# Shaping a nanobody against YgiN

An aspartate near the end of a helix gave this site its character: a negative charge beside a stretch of phenylalanines, alanines and leucines. It belonged to our target, the quinol monooxygenase YgiN from Actinomycetes. Every structure and outcome here was computed, so treat the effects as likely but unconfirmed by experiment.

The target sequence: MSLHVVAECRAAVGREDRLRTALEAMIEPSLAEPGCLSYQPFVNPNDPAHLVVVEEWTDAAALEAHFTTQHFKHVAEVFDEILAEPLAIHRLTPE

The starting nanobody: QVQLQESGGGLVQPGGSLRLSCAASGFTISDRNMYWVRQAPEKGLEWVSTIKKSLSYTYYKDSVKGRFTVSRDNAKNTLYLQMNSLKPEDAAQYYCATGKNGILFFFLYRGQGTQVTVSS

Folding the sequences together gives this model.
């Protein structure tokens, strides 16, 4: 059974476009991962600093592997500079 | 070795104030983004406040904005959280934290926490 994930990102003041660009760059490399079923960033239309990535992975091991990829490690360094708060990753359980 | 030690928690009435301290050793707090997070019973870790290493910009969870103030004293290598106008929903174990990437799941270091209890 697949694992659904919501990642919440909040940009520091003035970094909204850089956050959007960084998340857009994650789409192709993430979808190329064997266990990635979907990877979709969305912008909150009422708050351009608030972006959410809706993700689906084959299992928890696939998500853990995602965190070790070069593209994730690179974006995590960008997040350290441009996020107002730590990235929040929510694993959605069935039911 | 990186260590963080929180203190300053306690019991306070609604509307009261507390100042939490986080003594750091093994690294210089001005070289890293520092965070306050909290955990209430039956809840996961919740982000409260950030102080950025660059220019010391501060950020707050909406529900605490205007009531809480994060700061640091570089000479004492200590992070602070001034909590004013405390509400029952602020009751939690409070932790200071730091990590290489600023991602909650990847925090390498946090202390044992300090308990804040708010009751009438």
């Amino acid at each position: 059974m697949s694992l659904h994930v919501v990642a919440e990102c909040r940009a520091a003041v003035g970094r909204e476009d850089r956050l959007r660009t960084a998340l857009e760059a994650m789409i192709e490399p993430s979808l190329a991962e064997p266990g990635c079923l979907s990877y979709q960033p969305f912008v909150n239309p009422n708050d351009p600093a608030h972006l959410v990535v809706v993700e689906e992975w084959t299992d928890a091991a696939a998500l853990e592997a995602h965190f070790t990829t070069q593209h994730f490690k690179h974006v995590a360094e960008v997040f350290d500079e441009i996020l107002a708060e730590p990235l929040a990753i929510h694993r959605l359980t069935p039911e | 070795q990186v260590q963080l030690q929180e203190s300053g928690g306690g019991l306070v009435q609604p509307g009261g104030s507390l100042r939490l301290s986080c003594a750091a050793s093994g690294f210089t707090i001005s070289d890293r983004n520092m965070y306050w997070v909290r955990q209430a019973p039956e809840k996961g870790l919740e982000w409260v406040s950030t102080i950025k290493k660059s220019l010391s910009y501060t950020y707050y969870k909406d529900s605490v904005k205007g009531r809480f103030t994060v700061s640091r004293d570089n000479a004492k290598n200590t992070l602070y959280l001034q909590m004013n106008s405390l509400k029952p929903e602020d009751a939690a174990q409070y932790y200071c934290a730091t990590g290489k990437n600023g991602i909650l799941f990847f925090f390498l270091y946090r202390g044992q926490g300090t308990q804040v209890t708010v009751s009438s």

Numbering runs sequentially along each chain, without an antibody scheme. At the start, the binder's N33 in CDR1 and K52 in CDR2 hydrogen-bonded to that aspartate, target D80. The binder's Y35 and framework W47 rested on target P86, while CDR3 reached toward the target's F67 and F72.

## CDR1 and CDR2 along the target's loop

The first variant combined K52S and Y59F in CDR2 with K100N in CDR3, and scored far below the start. K52 had donated hydrogen bonds to the target backbone at D80 and L83, Y59 had lain against target A12 and A84, and K100 had only grazed D80. The variant could not be placed reliably. Serine was probably too short to replace lysine's bonds, though the three mutations were not separated.

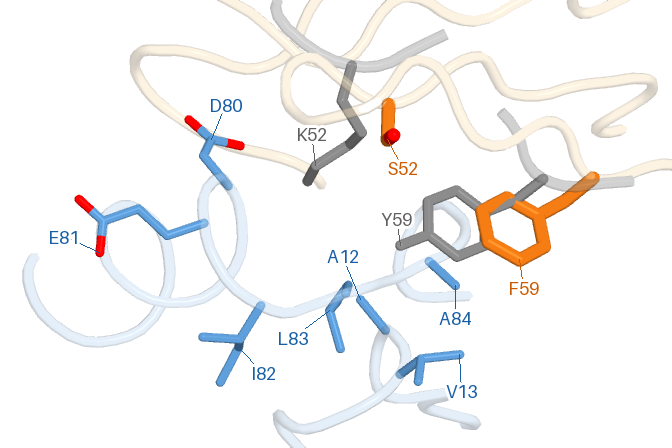
Y59F and K52S near target A12, D80, L83 and A84, with old side chains gray, new ones orange and target residues blue. Each close-up shows one of several predicted models, with close polar atoms joined by dashes; some don't hold up in repeat predictions, and the text doesn't count them.

Next came T50R with Y59F, both in CDR2, a pair predicted to weaken binding greatly. T50 had hydrogen-bonded to the backbone of target A84. No dependable pose emerged, but a long, charged arginine may have fitted poorly where a small threonine approached the backbone.

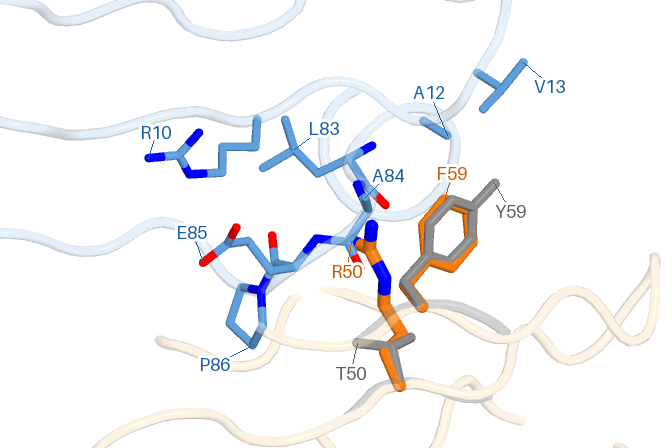
T50R and Y59F laid onto the earlier pose, near target A12, A84 and E85.

Y35F in CDR1, together with K53D in CDR2, was expected to reduce affinity. Y35 had leaned on target P86, and K53 had just reached target D80. The new arrangement was uncertain. Phenylalanine kept the ring but lost the hydroxyl, while aspartate brought negative charge toward an acidic patch; either could have mattered.

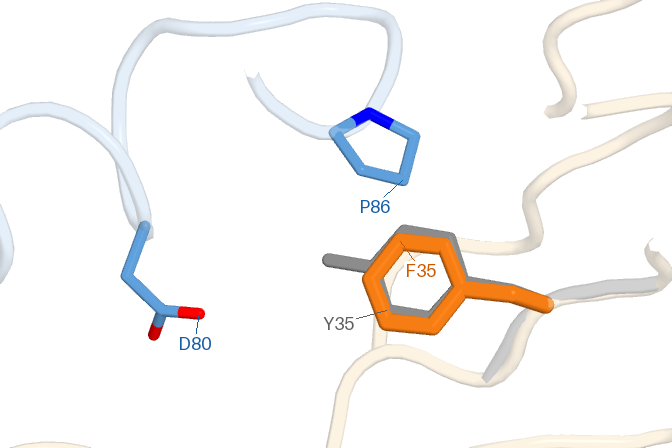
Y35F laid onto the earlier pose, beside target D80 and P86.

A variant carrying K52Y in CDR2 and N101I and G102Y in CDR3 scored below the start. K52 had bonded to the target backbone, N101 had touched target A76, and G102 had skimmed target D80, P86 and L87. Without a trustworthy pose, we could only suspect lost hydrogen bonds or crowding from the added bulk.

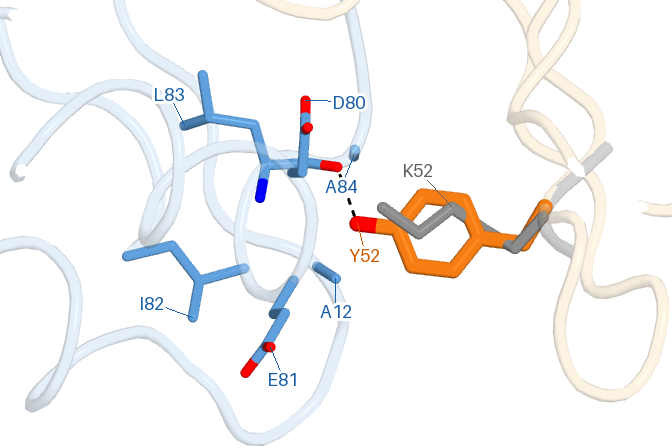
K52Y beside target D80, E81 and L83.

## CDR3 and its surroundings

N101G and F105G removed two CDR3 side chains and were predicted to strengthen binding. Position 101 now only brushed target A76, F79 and D80, and position 105 gave up a marginal contact with target I89. The binder's N33 lost a hydrogen bond to D80, but its G102 and L104 gained backbone hydrogen bonds with the backbone of target L87. Perhaps glycine's flexibility let the loop settle there. Both mutations were carried forward in the best design so far.

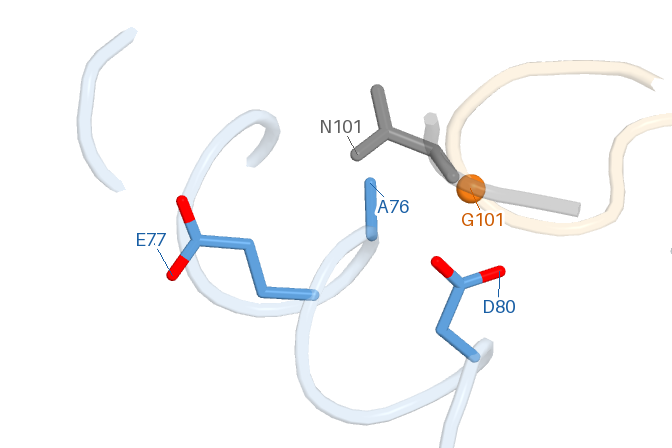
N101G near target A76, E77 and D80.

On that background, T50R in CDR2 and F106W in CDR3 were expected to reduce affinity sharply. T50 had bonded to target A84, and F106 had rested against target F67. Again a variant with arginine at 50 found no convincing placement, which cast suspicion on that residue without clearing the larger tryptophan.

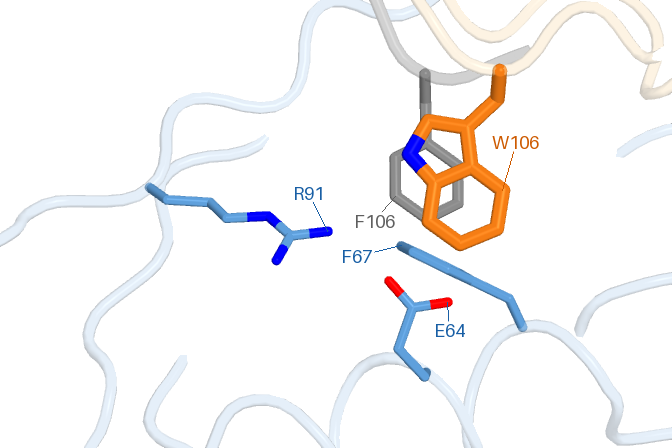
F106W near target E64, F67 and R91.

With I29V and D31S in CDR1, the nanobody scored above the best design so far, and both were kept. Neither position held a steady target contact before or after. Elsewhere, the binder's F107 came to rest on target P86. The effect may have been indirect; local contacts did not explain it.

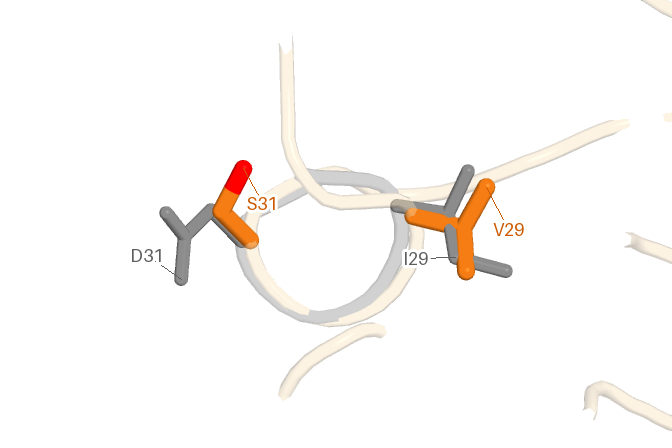
I29V and D31S, with the old binder laid onto the new pose and no target residue close enough to draw.

Then Y35D in CDR1 joined G102H and I103F in CDR3, and predicted binding weakened greatly. By now Y35 had a hydrogen bond to target D80 as well as its P86 contact, G102 paired with target L87, and I103 nestled among target F72, A76, F79, L87 and I89. The variant's pose was unresolved. Repulsion from D80 and crowding by the new rings were both plausible.

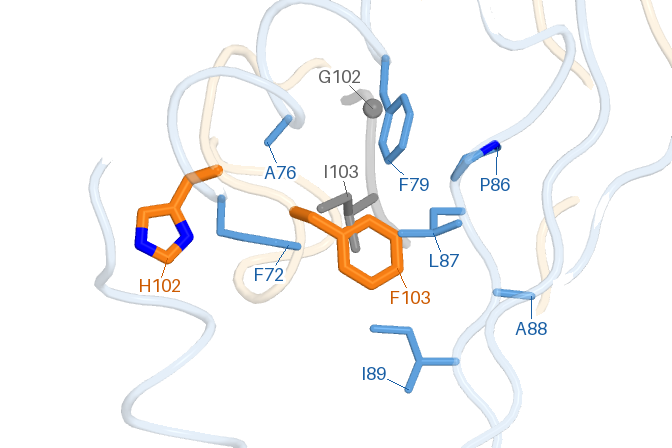
I103F and G102H among target F72, A76, F79, L87 and I89.

The CDR3 pair I103S and F106I scored far below the best design so far. Serine abandoned isoleucine's hydrophobic contacts and scarcely reached target P86 and L87, whereas I106 kept target F67 and F72 and added I89. The binder also lost hydrogen bonds from Y59 and L104, and the packing of F107. The small, polar serine looked the likelier cause.

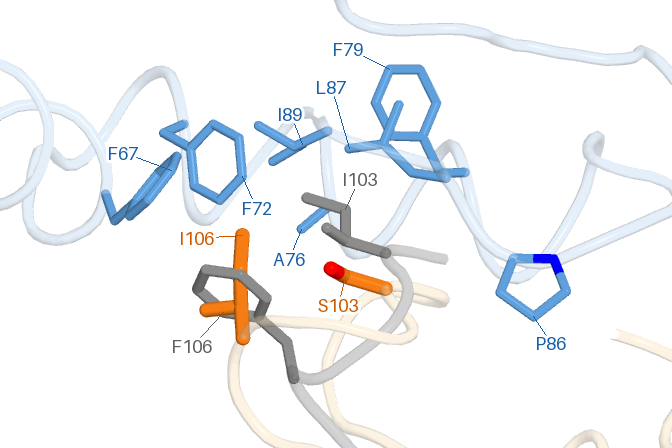
I103S and F106I near target F67, F72, L87 and I89.

S56G in CDR2, with G101A and L108E in CDR3, was expected to enhance affinity, and all three were carried forward. Positions 56 and 108 had no lasting target contact in either form. Position 101 traded a backbone hydrogen bond to target D80 for light contact with A76 and D80. These contacts offered no clear reason for the gain.

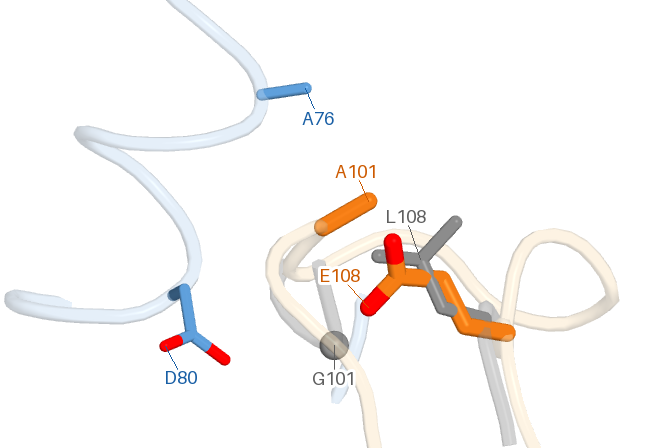
G101A and L108E, with target A76 and D80.

## The hydrophobic patch and neighbouring proline

For I103G and F107W in CDR3, the prediction was much weaker binding. Glycine made backbone hydrogen bonds with target D80 and L87, and tryptophan stayed on target P86. The binder's L104 moved onto target F72 and A76, but its Y35 lost P86, its T50 lost A84 and its G102 lost L87. The new bonds apparently could not repay the missing isoleucine and the rearrangement.

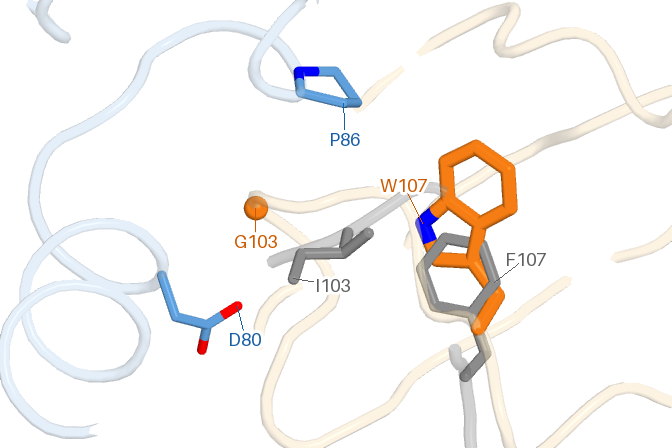
I103G and F107W near target D80 and P86, with the old binder laid onto the new pose.

G99L, A101G and F106G, all in CDR3, scored far below the best design so far. Leucine reached target P86, where glycine had only skirted D80, but position 101 lost its light contacts and position 106 left target F67 and F72. The pose shifted, breaking the salt bridge from binder K53 to target E81 and hydrogen bonds to target V13 and L87. Either added bulk or a looser loop might have driven that shift.

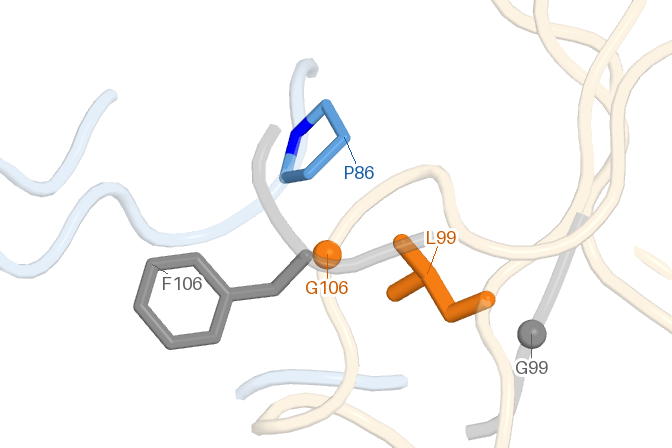
F106G and G99L with target P86, the old binder laid onto the new pose.

Combining T50K in CDR2 with F106H and F107I in CDR3 was expected to reduce affinity substantially. The original residues had held the target's A84 backbone, its F67 and F72 rings, and its P86, respectively. No reliable complex emerged. As with arginine, a long positive side chain at 50 was a reasonable suspect, though never tested alone.

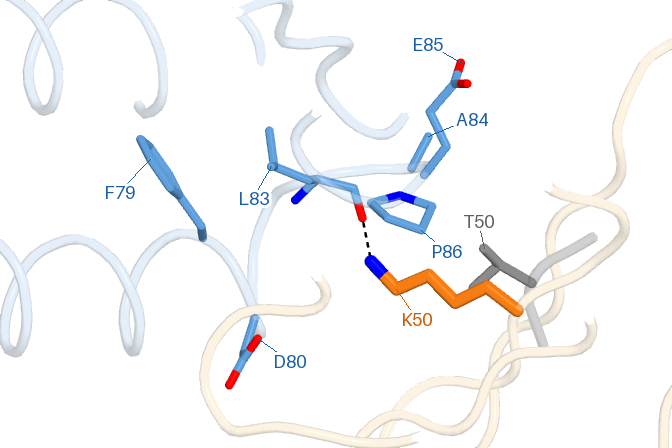
T50K near target L83, A84, E85 and P86.

What about I103M with F106N in CDR3? That variant scored about level with the best design so far, which stayed in place. Methionine retained packing only against target L87, and asparagine left target F67 and F72. The thinner contacts did not explain the tie. Methionine may have supplied enough hydrophobic bulk, and a ring at 106 seemed dispensable in this combination.

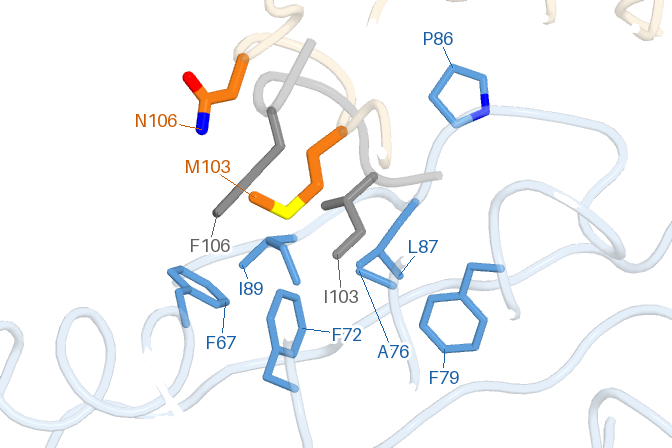
I103M and F106N near target F67, F72 and L87.

The CDR3 mutations A101G, I103A and F107Y were predicted to weaken binding markedly. Alanine touched target F79, D80 and L83 and paired with the L87 backbone, while the binder's backbone from 101 to 103 bonded to D80. Tyrosine barely reached target P86. Much as in the I103G variant, binder L104 took over target F72 and A76, and binder Y35 and T50 lost contacts, here joined by N33. Shrinking residue 103 may have moved the loop at its neighbours' expense.

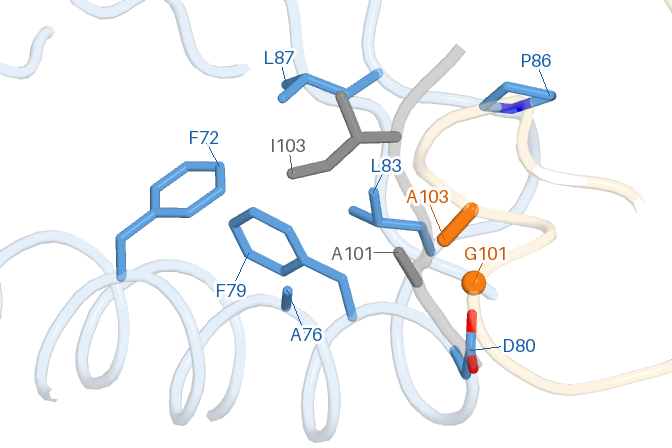
I103A and A101G among target F72, F79, D80, L83 and L87.

Another CDR3 set, A101G, I103D and L104T, scored far below the best design so far. Glycine stayed lightly against target A76. Aspartate left isoleucine's position, touching target F67 and forming a salt bridge with target R91, but close to the like-charged E64. Threonine lost leucine's contacts with target L87 and A88, and binder G102 also lost its L87 bond. The salt bridge seemingly could not replace that packing and backbone pairing.

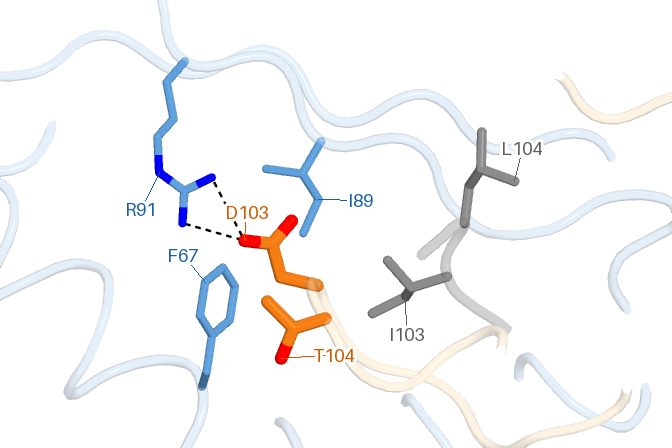
I103D and L104T near target F67, I89 and R91, with the old binder laid onto the new pose.

## CDR2 and the target backbone

K52I and Y59W in CDR2 brought a large expected reduction in affinity. K52 had bonded to the target backbone at D80, E81 and L83, while Y59 had covered target A12 and A84 and bonded to the V13 backbone. The new pose was uncertain. Isoleucine, like serine and tyrosine earlier, lacked lysine's charged amine, which probably suited the carbonyls at the helix end.

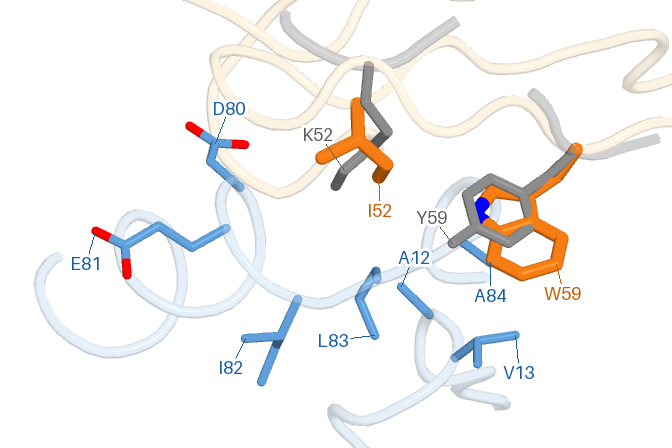
Y59W and K52I near target A12, V13, D80, E81 and L83.

## The whole interface

The best design overall came from the S56G, G101A and L108E variant. It differed from the start by I29V, D31S, S56G, N101A, F105G and L108E, scored far above it, and had a confidently predicted interface.

Its sequence: QVQLQESGGGLVQPGGSLRLSCAASGFTVSSRNMYWVRQAPEKGLEWVSTIKKSLGYTYYKDSVKGRFTVSRDNAKNTLYLQMNSLKPEDAAQYYCATGKAGILGFFEYRGQGTQVTVSS

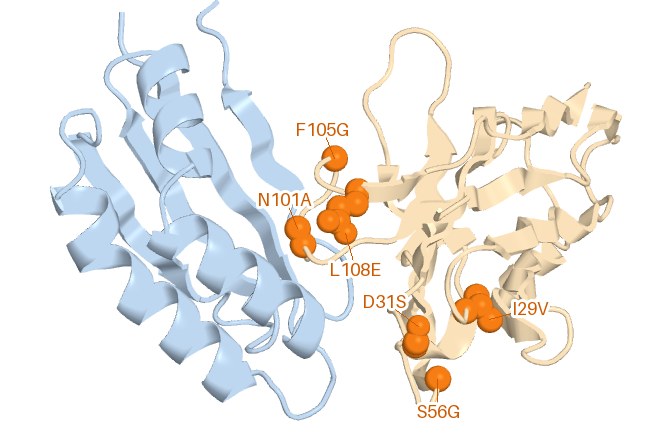
The final complex, with the target pale blue, the binder pale orange and side chains that differ from the start as orange spheres.

So what did this target want? The predictions favored a sizeable aliphatic side chain at binder position 103, with isoleucine against target F72, A76, F79, L87 and I89, and methionine tolerated in one combination. On either side, the binder's small G102 and hydrophobic L104 paired with the target's L87 backbone. The binder's aromatic Y35, W47 and F107 surrounded target P86, while its F106 covered target F67 and F72 without appearing essential.

On the polar side, the favored design offered hydrogen bonds from N33 and Y35 to target D80, a small T50 against target A84, lysines at 52 and 53 for the acidic helix end, and Y59 beside target A12 and V13.

The predictions argued against long positive residues at 50, replacing K52, rings at 102, tiny or polar residues at 103, and acids facing target D80, although each warning came from combined mutations. They favored keeping the central contacts and changing the periphery, mostly toward smaller side chains.